A tryptophan in a surface loop was the most distinctive residue of the site on secondary thiamine-phosphate synthase enzyme, the target of this 64-residue minibinder. The site also took in an arginine, a pair of aspartates and a polar stretch of helix. All structures and effects described here were computational predictions, assessed at the binding interface, and none was measured.

Target sequence: MITNSQNIYQQAIRLGTSGKTLQNITSAVQNAVQKSGIQTGMCTLFLRHSSASLIIQENADPDVLKDLERFFAKLVPENGRDYIHADEGPDDMPAHIRTVLTSTSENIPIAQGRLVLGTWQGIYVWEHRDRGRTREVVVHIAGN

Starting binder sequence: SKRFEKRKAYAEELAAQGKNGKEFKEVLRNNLPGFDVDKYVPDKNASKAEILKGIIELIRKGIV

Predicted structure:
């Protein structure tokens, strides 16, 4: 059944990151869903940056996240590269590459006022730079 | 199994963030929205220890 009207709720989440970390933002996003009052709908997340990523990954075993970072550090090394874009330090172009290889947006259904995640799925902002920054995620929720 | 122990440890970590059963349920609602806390913890007066024991058993049975 499709209706012609929906409610829209939108907010930004700002977070301070640490270098080369994945930071769990699931609770902040679920809090936005709760504030929206929307029971059935869609949550679109958009990370307003090109040197960080937005991913869904296992939340119960921190070793999964550690292995992901170790893998990407080997896949996109910060040394010995001949990049045209070199003005912003050795970690900047690798961070852009990591972002291209991953994602800056996610779409998560909402049912019964809850993100329809598996129990052990979390939503993460992945900082690809060596030092922390302020990162912004737009949470856009549409539904009834 | 190692999967069971990791998930049990995470549930214990979340329990530590609440002072009592009521607060623990809110921690679960916010951090594990995919876990239907109202379905699995229907007793409004369940203690933190009772809730945690129940979650660990659900993990052990592969239900969550």
């Amino acid at each position: 059944m499709i209706t012609n009207s929906q409610n829209i709720y939108q907010q930004a989440i700002r977070l301070g990151t640490s270098g080369k970390t994945l930071q769990n933002i699931t609770s902040a996003v679920q809090n936005a869903v709760q504030k929206s009052g929307i029971q059935t709908g869609m949550c679109t997340l958009f990370l307003r940056h090109s040197s960080a990523s937005l991913i869904i990954q296992e939340n119960a075993d921190p070793d999964v996240l550690k292995d992901l970072e170790r893998f990407f550090a080997k896949l996109v090394p910060e040394n010995g590269r001949d990049y045209i874009h070199a003005d912003e330090g050795p970690d900047d172009m690798p961070a852009h590459i990591r972002t291209v290889l991953t994602s800056t947006s996610e779409n998560i259904p909402i049912a019964q006022g809850r993100l329809v995640l598996g129990t052990w799925q979390g939503i993460y902002v992945w900082e690809h730079r060596d030092r922390g920054r302020t990162r912004e995620v737009v949470v856009h929720i549409a539904g009834n | 199994s190692k999967r069971f122990e990791k998930r049990k440890a995470y549930a214990e970590e979340l329990a530590a963030q609440g002072k009592n059963g009521k607060e623990f349920k809110e921690v679960l609602r916010n951090n594990l929205p995919g876990f239907d806390v109202d379905k699995y913890v229907p007793d409004k007066n369940a203690s933190k220890a009772e809730i945690l024991k129940g979650i660990i058993e659900l993990i052990r049975k592969g239900i969550v």

In the starting model, the binder's Arg7, Tyr10 and Ile59 lay against the target's Trp120, with Tyr10 also reaching Asn59 and Ala60. Each variant was compared with its parent, the best design up to that point, beginning with this one.

The first variant combined K6N, G34A and V64L. The binder's Lys6, in helix 1, had formed salt bridges with the target's Asp61 and Asp63, while its loop residues Gly34 and Val64 had grazed the target around Thr119. The prediction, in short, was much worse binding, and the parent stayed. Asn6 hydrogen-bonded to Asp61 but made neither salt bridge, Ala34 met the target's Gly118, and Leu64 remained peripheral. Losing a positive charge beside two carboxylates was a plausible cost, although no mutation was tested alone.

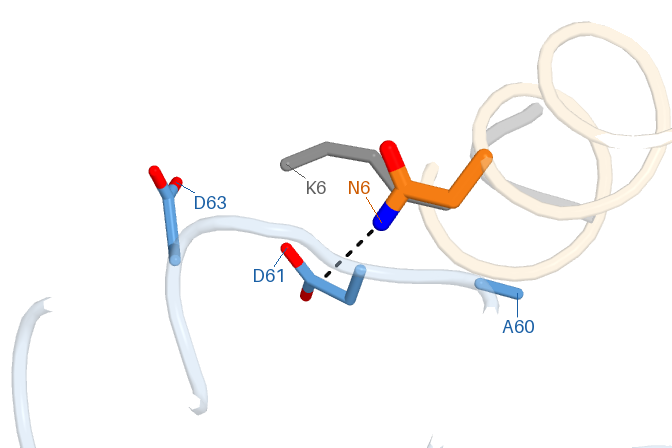
K6N with the target's Ala60, Asp61 and Asp63, showing the old side chain in gray, the new one in orange and target residues in blue. Only one of the repeated predictions is pictured each time, with dashes for its possible hydrogen bonds; only those that persist from model to model count as bonds in the text.

R7L and P33F replaced the binder's Arg7, which had rested on Trp120, and its loop residue Pro33, which had touched the target's Thr26, Gln30 and Leu115 and made a backbone hydrogen bond to Arg114. The mutant was expected to bind far less avidly than the parent and was dropped. It could not be placed reliably on the target. Leucine may have been a poor substitute for arginine against the indole ring, or phenylalanine too bulky for the proline's niche.

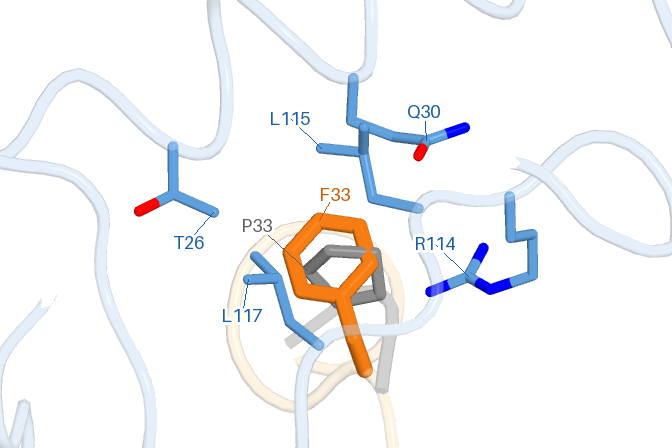
P33F with the target's Thr26, Gln30, Arg114, Leu115 and Leu117.

R7K was paired with G34E, altering the binder's Trp120 contact and the glycine that had skimmed the target loop from Arg114 to Thr119. Predicted recognition of the target was much poorer than in the parent, which was retained. No dependable binding geometry emerged. Lysine kept the charge but lacked the flat guanidinium group that can stack on tryptophan, and glutamate may have crowded the loop.

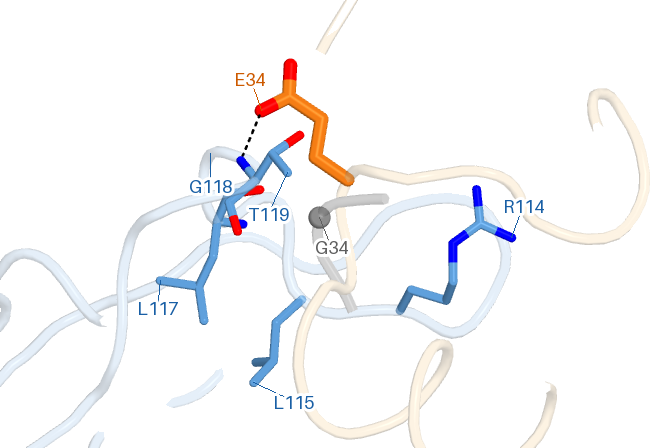
G34E with the target's Arg114, Leu115, Leu117, Gly118 and Thr119.

N31H changed a helix 2 asparagine of the binder that had only brushed the target's Thr26 and Ser27. Its computed effect on binding was roughly neutral, so the parent stood. His31 settled against Ser27, but contact with this small polar side chain apparently added little by itself.

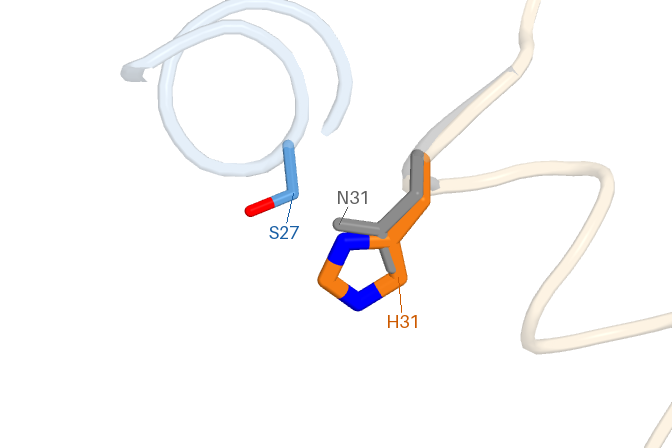
N31H with the target's Ser27.

R7K was next combined with V64Y, at the binder's C-terminus. Arg7 had lain on Trp120, and Val64 had been marginally in contact with Thr119 and Trp120. Given these mutations, the binder was predicted to bind much worse, and they were discarded. Its position on the target became uncertain. The recurrence with a different partner mutation cast suspicion on Lys7, without clearing the bulky tyrosine.

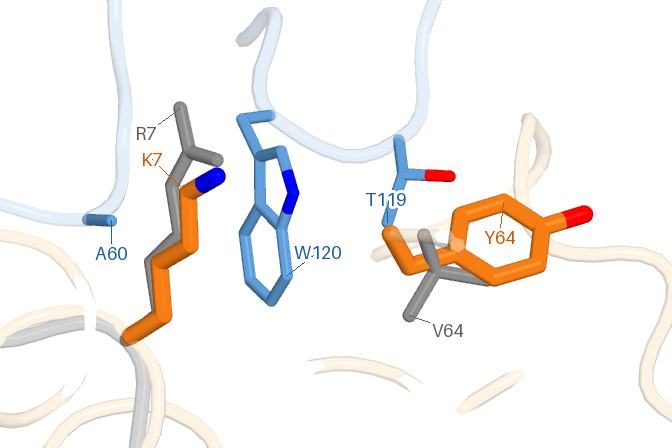
R7K and V64Y with the target's Ala60, Thr119 and Trp120.

Q17M, N31H and D36E were introduced together. The binder's Gln17, in helix 1, had no lasting target contact, Asn31 had brushed Thr26 and Ser27, and the loop residue Asp36 had leaned on Arg114. Under these mutations the modelled interface became stronger, and the variant became the parent. Glu36 formed a salt bridge with Arg114, His31 met Ser27, and Met17 stayed clear of the target. Since N31H alone had been neutral, glutamate's longer reach toward the arginine was the most economical explanation, though an unproven one.

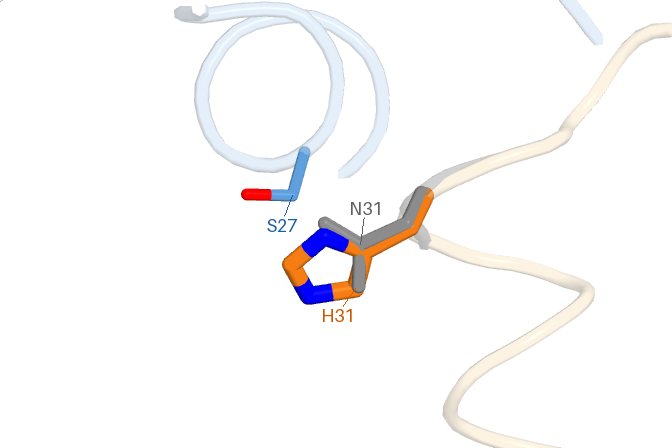
N31H with the target's Ser27.

R7L and I59V shortened two binder side chains that had touched Trp120, from helices 1 and 3 respectively. The forecast was much worse binding, and the parent was kept. The complex had no well-defined arrangement, perhaps because both smaller residues left the tryptophan less well covered.

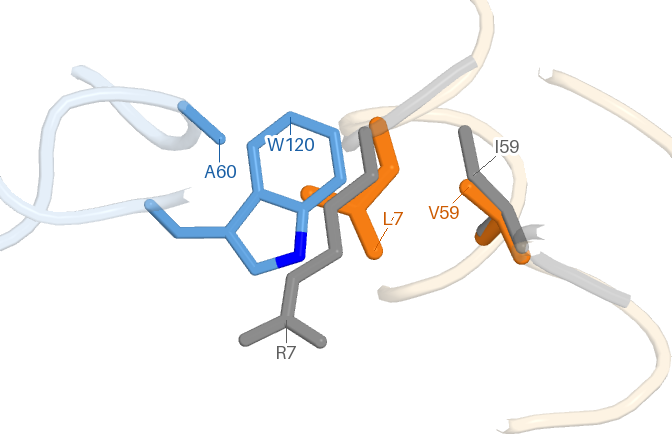
R7L and I59V with the target's Ala60 and Trp120.

N30L altered a helix 2 residue of the binder that, in this parent, only grazed the target's Thr26, Ser27, Gln30 and Gln34. The mutant was expected to bind more avidly and took over as parent. Leu30 fitted against the target's Ser27, Gln30 and Asn31. Even a polar helix presents carbon atoms, and leucine probably covered them more fully than asparagine had.

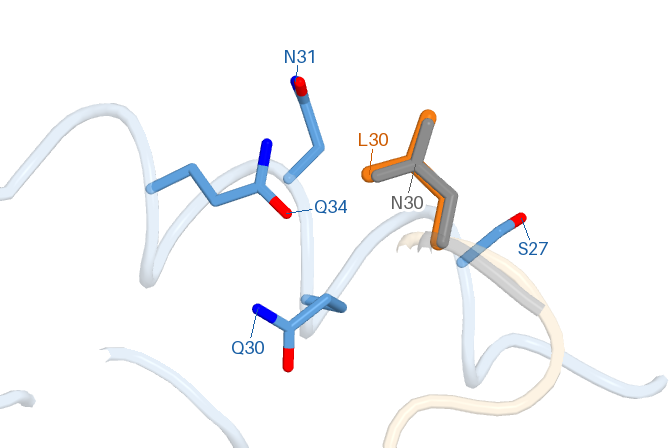
N30L with the target's Ser27, Gln30, Asn31 and Gln34.

K6R, L30N and V41L involved the binder's lysine bridging Asp61 and Asp63, the leucine on the target helix, and a loop valine with no persistent target contact. Computed recognition was poorer than in the parent, which remained in place. Arg6 preserved both salt bridges and Leu41 stayed off the interface, while Asn30 exchanged the leucine's contacts for a hydrogen bond to the target's Gln34. That exchange was the likeliest cost, consistent with the effect of N30L alone.

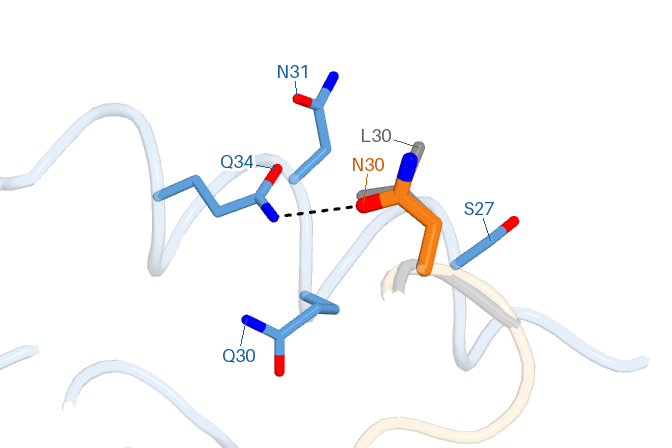
L30N with the target's Ser27, Gln30, Asn31 and Gln34.

R7F, R29E and H31F followed. The binder's Arg7 had touched Trp120, its helix 2 residue Arg29 had sat near the like-charged Arg114, and His31 had touched Ser27. The predicted effect on binding was a large reduction, and the variant was set aside. No trustworthy placement was found. Any relief of charge repulsion was seemingly outweighed, possibly by the loss of Arg7.

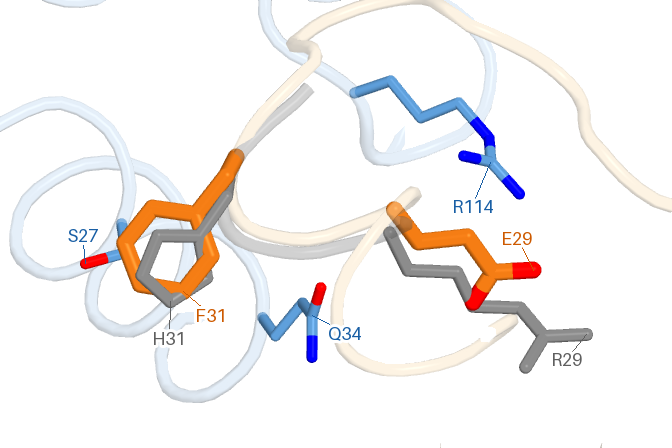
H31F and R29E, with the variant superimposed on the parent's pose, beside the target's Ser27, Gln34 and Arg114.

L32G removed a binder loop side chain that had rested against the target's Thr119. With this mutation the binder was predicted to bind much worse, so Leu32 was kept. The model no longer settled on a reliable orientation. Here the loss belonged to a single mutation, which probably both emptied a nonpolar contact and loosened the loop leading into Pro33.

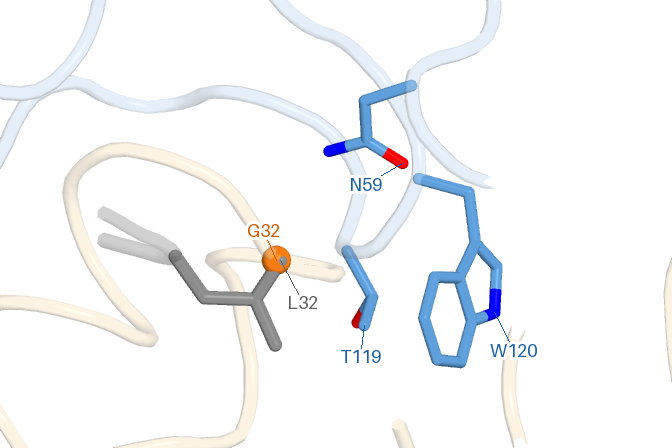
L32G, with the variant superimposed on the parent's pose, beside the target's Asn59, Thr119 and Trp120.

L30N, P33G and V37I were combined. The binder's Leu30 had covered the target helix, Pro33 had touched Thr26, Gln30 and Leu115, and the loop residue Val37 had brushed Arg114. The modelled interface became far weaker, and the parent was unchanged. Asn30 touched Ser27 and Gln30 and hydrogen-bonded to the target's Asn31, Gly33 made backbone hydrogen bonds to Thr119, and Ile37 lost steady contact. The binder's Leu32 gained contact with Trp120 while Tyr10 lost it. This suggested a rearranged interface whose new hydrogen bonds did not repay the lost packing.

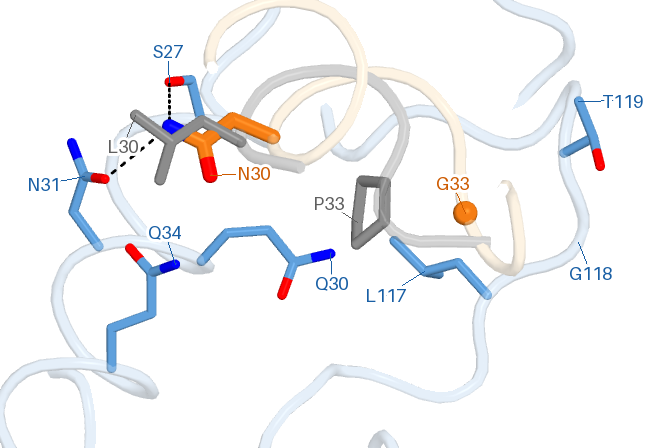
L30N and P33G with the target's Ser27, Gln30, Asn31, Gln34, Leu117, Gly118 and Thr119.

G34V and D38E both fell in the same binder loop, where Gly34 had skimmed Leu115 and Leu117 to Thr119, and Asp38 had formed a salt bridge with Arg114. In brief, much worse binding was expected, and neither was adopted. Val34 pressed against Leu117, Gly118 and Thr119, while Glu38 made no stable contact. The lost salt bridge could have been responsible, as could crowding or backbone strain where glycine had been.

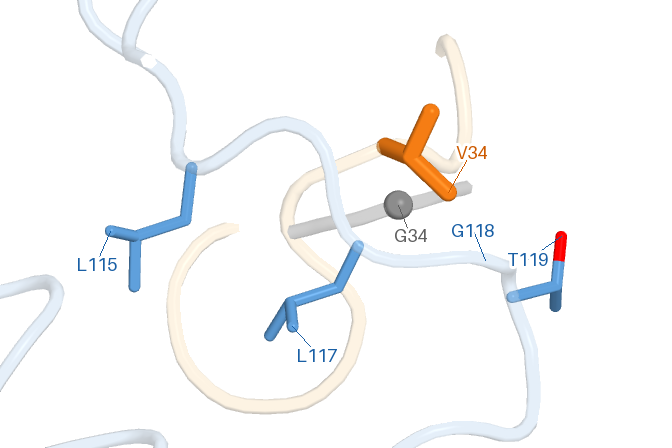
G34V with the target's Leu115, Leu117, Gly118 and Thr119.

K25L and K53E replaced binder lysines in helices 2 and 3, neither in sustained contact with the target. The mutant was predicted to bind more avidly and became the parent. The new residues also stayed off the interface, but the binder's Pro33 regained the backbone hydrogen bond to Arg114 seen at the start. Direct contacts did not explain the gain, which may have come indirectly through the binder's fold or net charge.

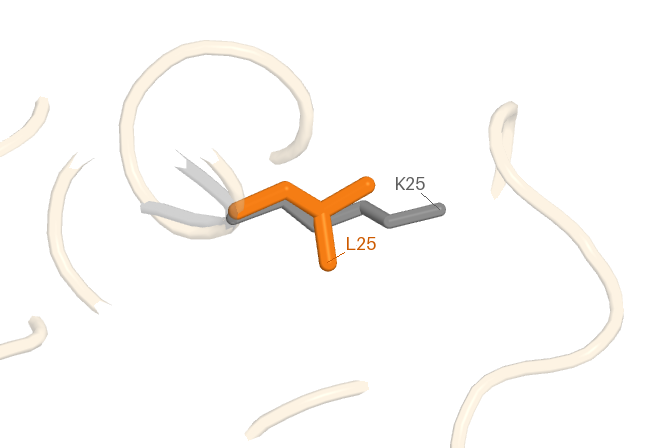
K25L, with no target residue close enough to be drawn.

K6R, L32V and V64I changed the binder's lysine at Asp61 and Asp63, its leucine on Thr119, and its terminal valine at the fringe of Thr119 and Trp120. Predicted recognition was poorer than in the parent, which was retained. Arg6 again kept both salt bridges and Ile64 reached Trp120, but Val32 only grazed the target's Asn59 and Thr119. Together with L32G, this suggested that position 32 needed leucine's length, although a cost from the other mutations was not excluded.

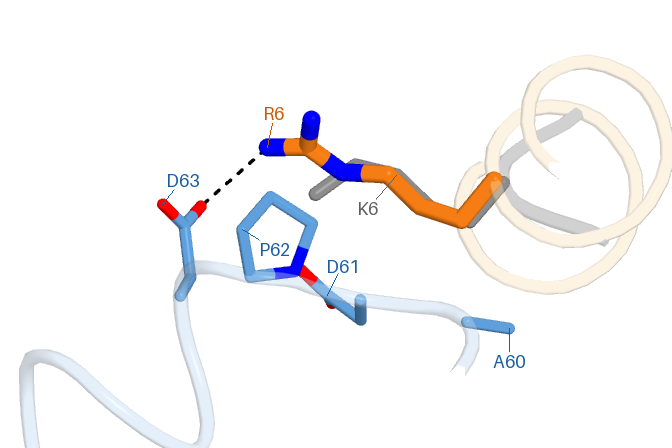
K6R with the target's Ala60, Asp61, Pro62 and Asp63.

H31Q replaced the binder histidine that had lain against the target's Ser27. The computed effect on binding was a reduction, and His31 stayed. Gln31 kept the contact and added a hydrogen bond to Ser27, so the contacts did not account for the loss.

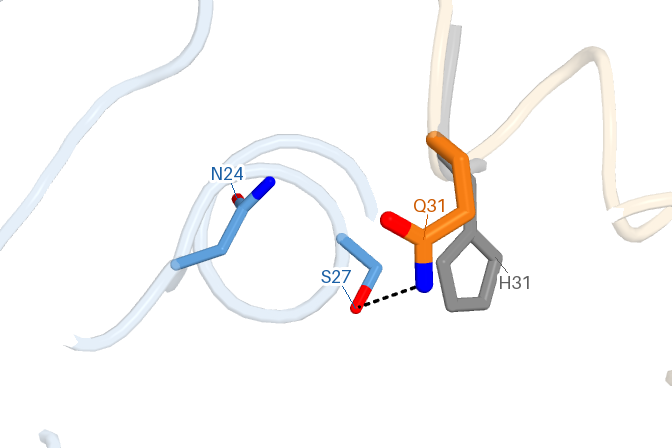
H31Q with the target's Asn24 and Ser27.

The best design overall carried Q17M, K25L, N30L, N31H, D36E and K53E. It was predicted to bind far better than the starting design, with a confidently modelled interface.

Final binder sequence: SKRFEKRKAYAEELAAMGKNGKEFLEVLRLHLPGFEVDKYVPDKNASKAEILEGIIELIRKGIV

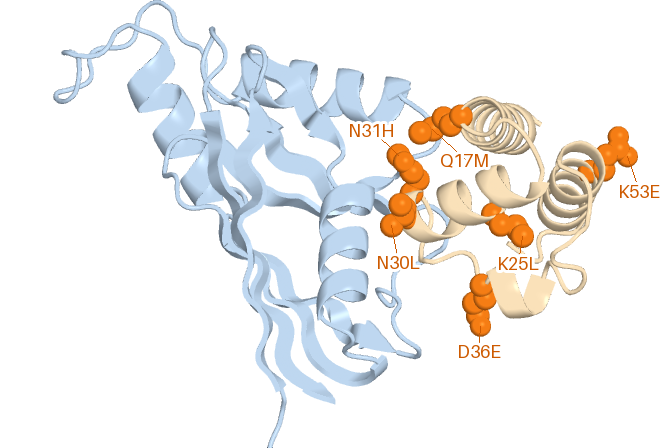
The final complex, with the target in pale blue, the binder in pale orange and side chains that differ from the start as orange spheres.

Taken together, the predictions favored a binder that surrounded the target's Trp120 with Arg7, Tyr10 and Ile59. Every variant replacing Arg7 lost its defined pose, though each also carried other mutations. The target's Asp61 and Asp63 appeared best served by lysine at binder position 6, and Arg114 by acidic partners, Glu36 and Asp38. The clearest single-mutation evidence supported leucine at position 30, against the target helix, and at position 32, against Thr119, with histidine preferred to glutamine at 31. The binder's Pro33 and Gly34 seemed best left intact beside the target loop. The models argued against shortening these nonpolar side chains, adding bulk at positions 33 and 34, or trading close packing for a hydrogen bond.